# An antibody Fv against a bacterial N-acetyltransferase domain-containing protein

Target, an N-acetyltransferase domain-containing protein: MNYKIIRLTDNPALKEQAAQWFHEKWNIPLAAYMESMEACLTDKSPVPQWYLAIENNRIIGGLGVIENDFHNRKDLTPNVCAVYIEQDKRGNGIAGALLDYVCADMKEKGIDALYLLTDHTAFYERYGWEFFCMVQGDGEPELSRMYVHRG

Starting Fv, numbered sequentially along each chain: VH: QVQLPESGPRLVKPSETLSLTCSVSGESINSSDNYWTWIRQHPGKGLEWIGNIHYSGYTEYSPSLKTRLTISIDTSKNQFYLRLNSATAADTAVYYCARLYFKIISWRLVYIRMDVWGQGTTVTVSS VL: DIVMTQSPLSLPVTPGEPASISCRSSQSLVTAGGNNFLDWYLQKPGQSPQLLIYLASNRDSGVPDRFSGSGSGTYFTLKISRVEAEDVGVYYCMQSNRVPWTFGQGTKVEIK

In silico complex, binder last:
């Protein structure tokens, strides 16, 4: 595998391509990704930030760091969201590399704890994340699992 | 209650610009939760999506129309617009505007619903 | 473009009997979040389209419970448990997963 992990802040020309890529994976309206990515490029805050794994000019994975990933625990911030690896690239450690990169980047910016909302029960533990608590997703009747990574 | 009357010329000559207005009443067009949508229906045929606009100015266009198409918004007038250049007989249709409501409900659930439609306006492109 | 194919294209019905319309997409309509971006609309004679079902299975507000949607991925079904005279018109499925958003050809439901 010969890919690079990049931050959107360092690669502003990728904004439209990245927004479109996440939109295609999650079908959250493109305008929502564009607004977050515009804030990423214009604000002085470390959050929001968006990260991509790129191989031969193709986005093969990505994730975001946002203030809140649509749940009731506003105090558990910031959140890693939208973790996705292209199906043909899974099983190559790319998700772990993205998570490690993000944790290191955020720690350098003074953010020592990151939170992640997921349905997985054994995946994120492999990358140093620990189950923290159950939270209520906005508009969801069922509780969801929240993990924490402390740097 | 939200209403979306369409207005504009009913007859357009070939090569001229087809221009329509959708006037939004009962709600502000300046909403982060809505796209504003144009759809058309050719005589005796089905529905064709034309494009969307968000109040921020972001647009999505049907690729087959993109080179001739402009959708714009004026939040001060609570209106959005369709402009289709170089009209041909193939552009003869009933044109609808619609509200596309979207809301991120939770970390995994987003509503996307085209739940309010205008009554439609017929545009004929003919000599 | 995602091609949406409806079957049947014409559906004569007797009031009180069930009816079923299928919709097939050329690509999957399910996303990483698990939702299927498939809607059903009814266009009654002389009227604008009205939303019946969104996200494959959710009835829009005010839609009678005799209407139900099901399916996932590339195959979807709209069912009417007991057809009423007011249900006549053209039914359309639509995908909103990929630009351009595309509609099926329509299924004309009429009283026989």

All structures and binding outcomes described here were computed rather than measured.

## CDR-H3 and its neighbours

One would expect the first mutant, VH I105->T/L109->I, to bind about as tightly as the starting design. VH I105 had rested against target G139, whereas threonine hydrogen-bonded to target E140. VH 109 stayed peripheral. The new polar contact brought no evident advantage, and the starting design remained the current lead.

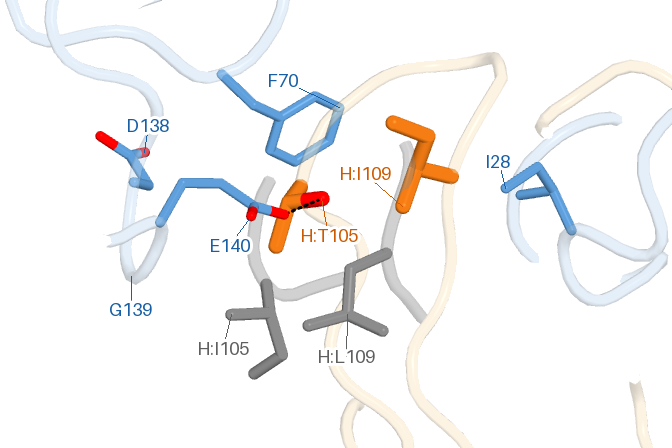
VH I105->T/L109->I near target I28, G139 and E140, with old side chains gray, new ones orange and target residues blue. These views use one predicted model apiece and draw its polar contacts as dashes; the text goes by what most predictions agree on, which may be fewer bonds.

Judged against the current lead, VH H54->L/R108->K greatly diminished predicted binding. VH H54, in CDR-H2, had touched target A31, and VH R108 had formed salt bridges with target D119 and E140. Lysine kept the charge but lacked arginine's broad hydrogen-bonding group. The mutant could not be placed reliably, however, so the cause stayed unresolved.

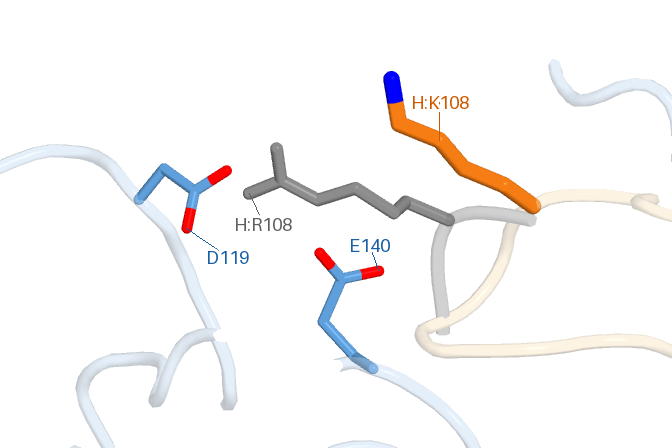
VH R108->K beside target D119 and E140.

The binder was next altered by VH Y111->R. Its modelled grip tightened, and this became the current lead. Tyrosine had made no steady contact, while arginine formed a salt bridge with target E140, suggesting that this acidic loop rewarded a well-placed positive charge.

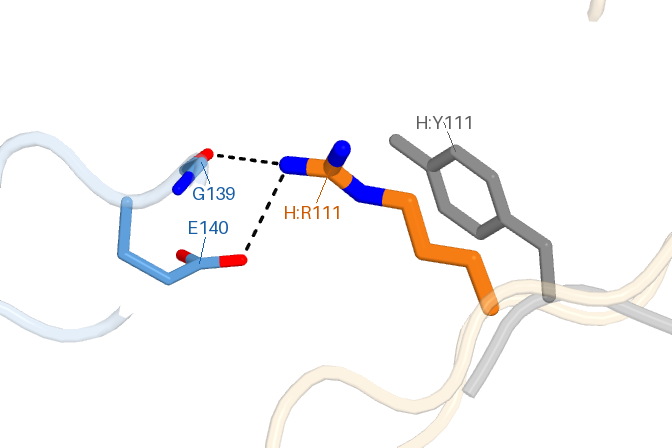
VH Y111->R beside target G139 and E140.

VH R108->P sent predicted binding far down from the current lead. In that lead, VH R108 lay against target W26, no longer paired with the acidic residues. Proline only grazed target T118, the pose shifted, and neighbouring VH W107 lost target A32, Y33 and W50. Proline's constrained backbone may have distorted the loop tip.

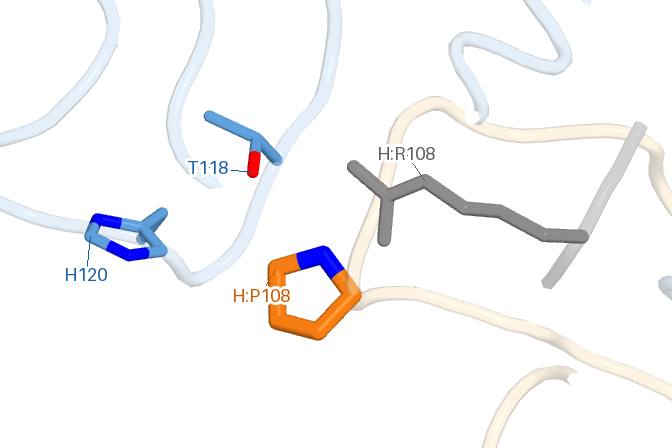
VH R108->P near target T118 and H120, with the old binder laid onto the new pose.

When VH W107->F/R111->Y was introduced, computed binding weakened. In the current lead, VH W107 filled a largely hydrophobic pocket of target I28, A32, Y33, S36, W50, I66, F70 and C81, its backbone hydrogen-bonding to target D69. The smaller phenylalanine kept all but the S36 contact, while the reversion at VH 111 removed the salt bridge. Given the earlier gain from arginine, the reversion alone might have explained the decline.

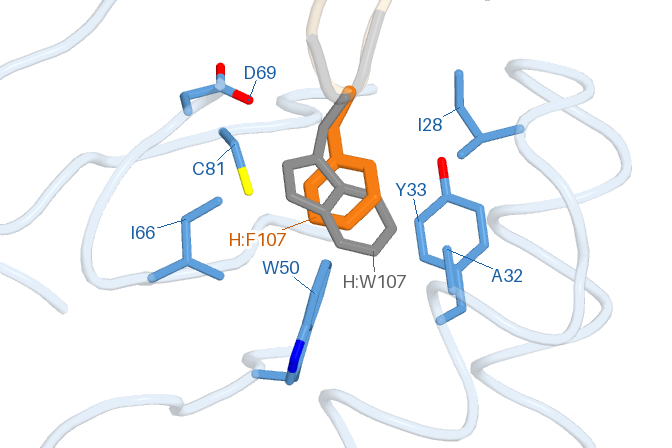
VH W107->F among target I28, Y33, W50, I66 and C81.

## The flanking loops and the CDR-H3 tip

One would expect VH Y58->R/VL A32->V to bind far more weakly than the current lead. VH Y58 had covered target A31 and M34. VL A32 had nestled against target K25, W26 and Y84, with a backbone hydrogen bond to K25. Charge on a nonpolar patch or crowding by valine could have been responsible, but no dependable pose emerged to distinguish them.

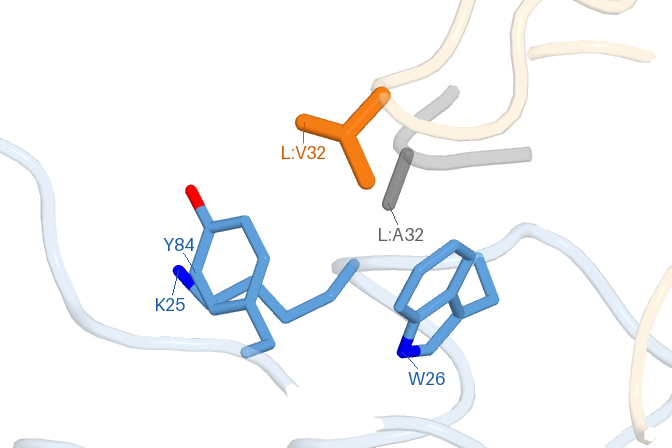
VL A32->V beside target K25, W26 and Y84.

Judged against the current lead, VH F102->L/W107->I conferred much poorer predicted binding. Leucine preserved the contact with target P29, but isoleucine left the pocket for target W26, and VH R111 lost its salt bridge. A short, branched side chain probably could not replace the buried aromatic ring, although neither mutation was tested alone.

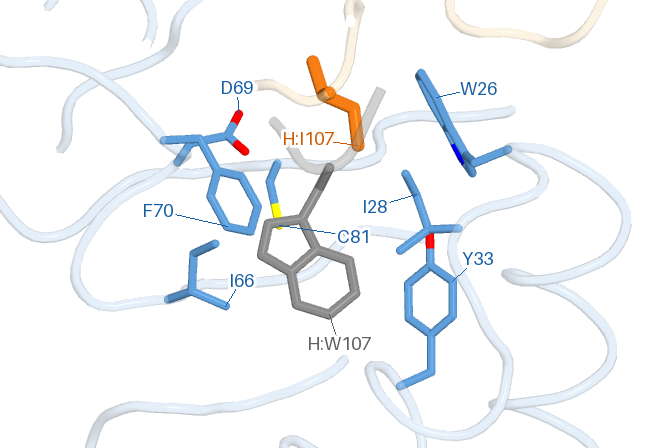
VH W107->I with target W26, I28, Y33, I66 and F70.

VL A32->K/S96->D took modelled binding far below that of the current lead. The backbone of VL S96 had hydrogen-bonded to target N27, close to where VL A32 met target W26. Both replacements put larger, charged groups where the backbones approached closely. That may have been the difficulty, but there was no trustworthy pose to check.

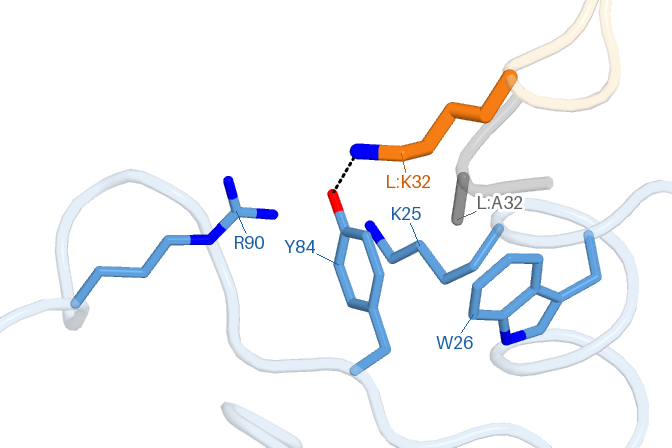
VL A32->K near target K25, W26, Y84 and R90.

The binder was then altered by VH R108->S/VL N97->L. Its predicted grip tightened greatly, and both mutations entered the current lead. Serine kept the contact with target W26, and leucine settled against target N27, which asparagine had only brushed. VH W107 gained a backbone hydrogen bond with target Y33, while VL A32 lost its bond to target K25. Less bulk beside the pocket, better packing by CDR-L3, or both could have accounted for the gain.

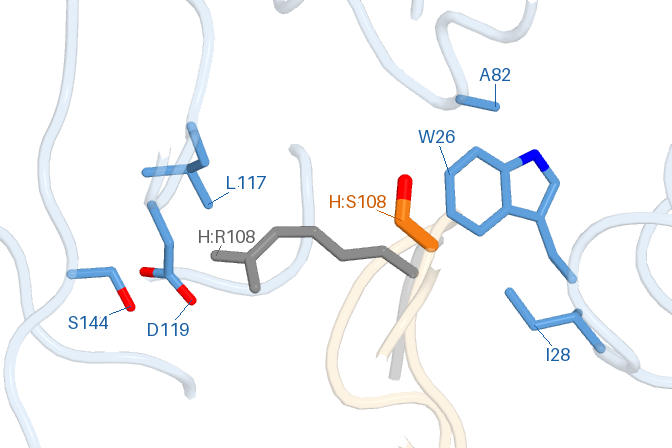
VH R108->S near target W26, I28, L117 and D119.

## Around target N27 and E140

When VH I112->Y/VL V99->T was introduced, computed binding stayed about the same, and neither mutation was kept. VH I112 had scarcely reached target N27, whereas tyrosine hydrogen-bonded to its backbone and leaned on target P29. VL 99 made no steady contact in either form. Elsewhere, VH I104 gained target P29 and VH H54 lost target A31, so gains and losses may have cancelled.

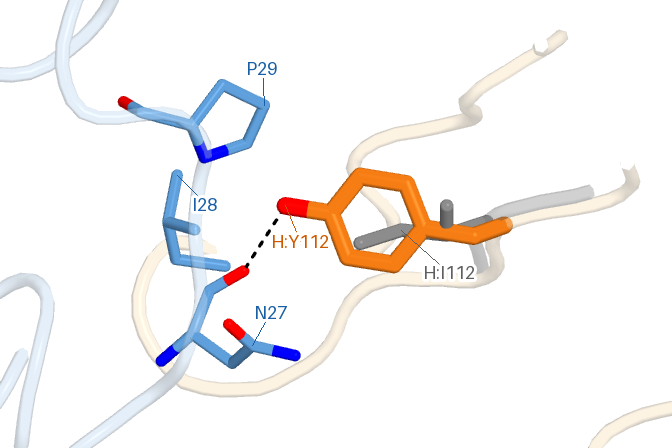
VH I112->Y beside target N27, I28 and P29.

One would expect VH I105->V/I112->Y to bind more tightly than the current lead, which it replaced. Valine touched target E140 as isoleucine had. Tyrosine again bonded to the backbone of target N27 and now lay against both N27 and P29, although VH W107 lost its hydrogen bond with target Y33. The ring may have fitted better in this setting, but VH I112->Y was never tried alone, so the credit belonged to the pair.

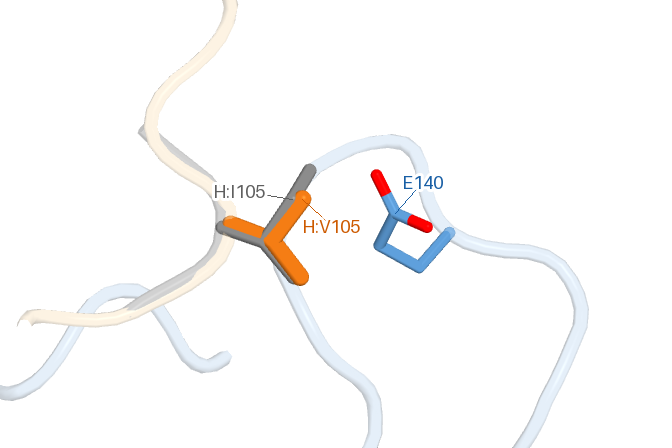
VH I105->V beside target E140.

Judged against this new lead, VH R111->Y/VL L97->F diminished predicted binding. Tyrosine gave up the salt bridge to target E140, and phenylalanine, although larger than leucine, only skimmed target N27. A new hydrogen bond from VH K103 to the backbone of target G139 apparently did not compensate. The result agreed with a preference for arginine at VH 111, though either mutation could have contributed.

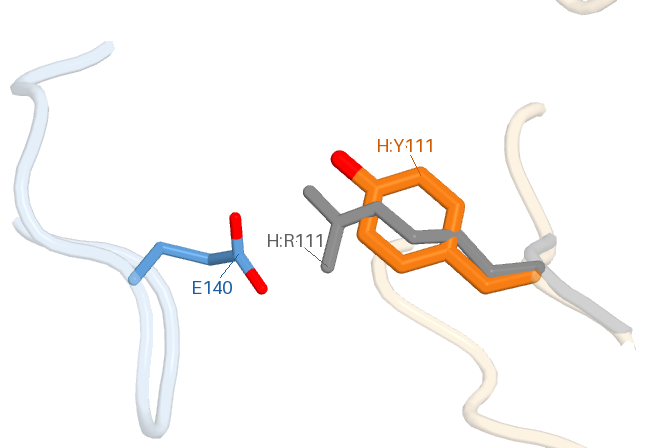
VH R111->Y beside target E140.

The binder was altered by VH S106->T/VL F37->E. Its modelled grip stayed much as it was, and the current lead was retained. Threonine pressed against target D69, which serine had hardly reached. Glutamate kept phenylalanine's contact with target N27 and added a hydrogen bond, while VL A32 regained its bond to target K25. Polar bonding to the asparagine may have stood in for the aromatic surface.

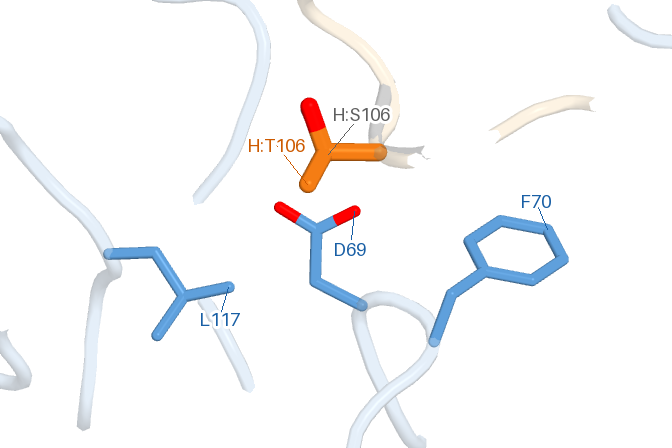
VH S106->T near target D69, F70 and L117.

VL F37->L alone brought predicted binding down from the current lead. Leucine still met target N27, but VH Y112 and VL L97 no longer packed against that residue. Backbone hydrogen bonds gained by VL A32 and VL L97 did not make up the difference. Leucine, with neither phenylalanine's flat ring nor glutamate's polar end, perhaps supported this cluster less well.

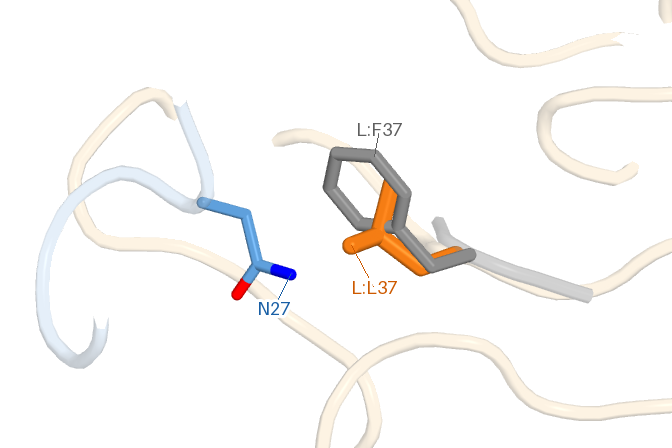
VL F37->L beside target N27.

When VH V110->M was introduced into the current lead, computed binding weakened. Valine had touched target I28, and the longer methionine also reached P29. However, VH Y112 lost both its hydrogen bond and its packing with target N27, suggesting that the extra reach displaced a more useful neighbour.

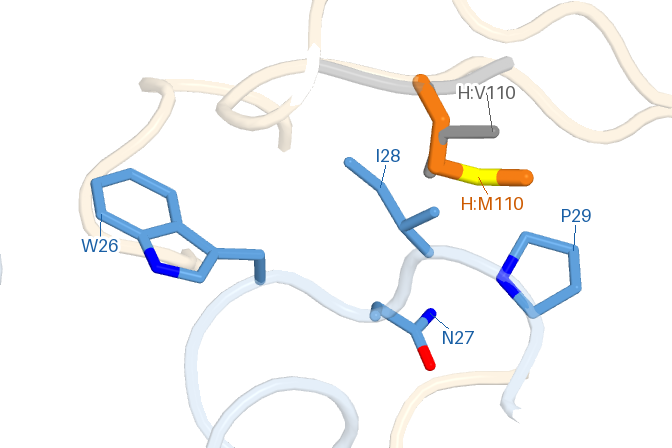
VH V110->M near target W26, N27, I28 and P29.

## The whole interface

The best design carried VH I105->V/R108->S/Y111->R/I112->Y and VL N97->L. Its interface was modelled with confidence, and it was predicted to bind far better than the starting Fv.

Final sequence: VH: QVQLPESGPRLVKPSETLSLTCSVSGESINSSDNYWTWIRQHPGKGLEWIGNIHYSGYTEYSPSLKTRLTISIDTSKNQFYLRLNSATAADTAVYYCARLYFKIVSWSLVRYRMDVWGQGTTVTVSS VL: DIVMTQSPLSLPVTPGEPASISCRSSQSLVTAGGNNFLDWYLQKPGQSPQLLIYLASNRDSGVPDRFSGSGSGTYFTLKISRVEAEDVGVYYCMQSLRVPWTFGQGTKVEIK

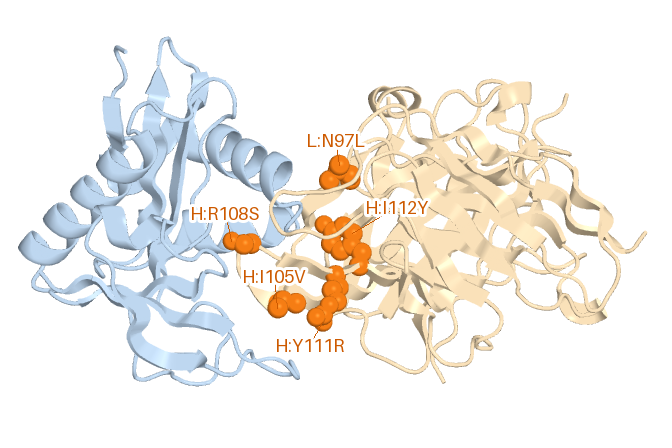
The final complex, with the target pale blue, the binder pale orange and side chains that differ from the start as orange spheres.

The predictions favored a large aromatic residue at VH 107, with tryptophan filling the target's hydrophobic pocket, and arginine at VH 111 to pair with target E140. They also favored enclosing target N27 with phenylalanine at VL 37, leucine at VL 97 and tyrosine at VH 112. Compact residues completed the preferred arrangement: serine at VH 108, valine at VH 105 and VH 110, and alanine at VL 32. Apart from VH R111, the retained mutations were supported only as pairs.

The predictions disfavored proline at VH 108, methionine at VH 110, tyrosine at VH 111 and leucine at VL 37. With less certainty, since the evidence came from double mutants, they argued against isoleucine at VH 107, larger residues at VL 32, and replacing the rings of VH H54 and VH Y58 over target A31.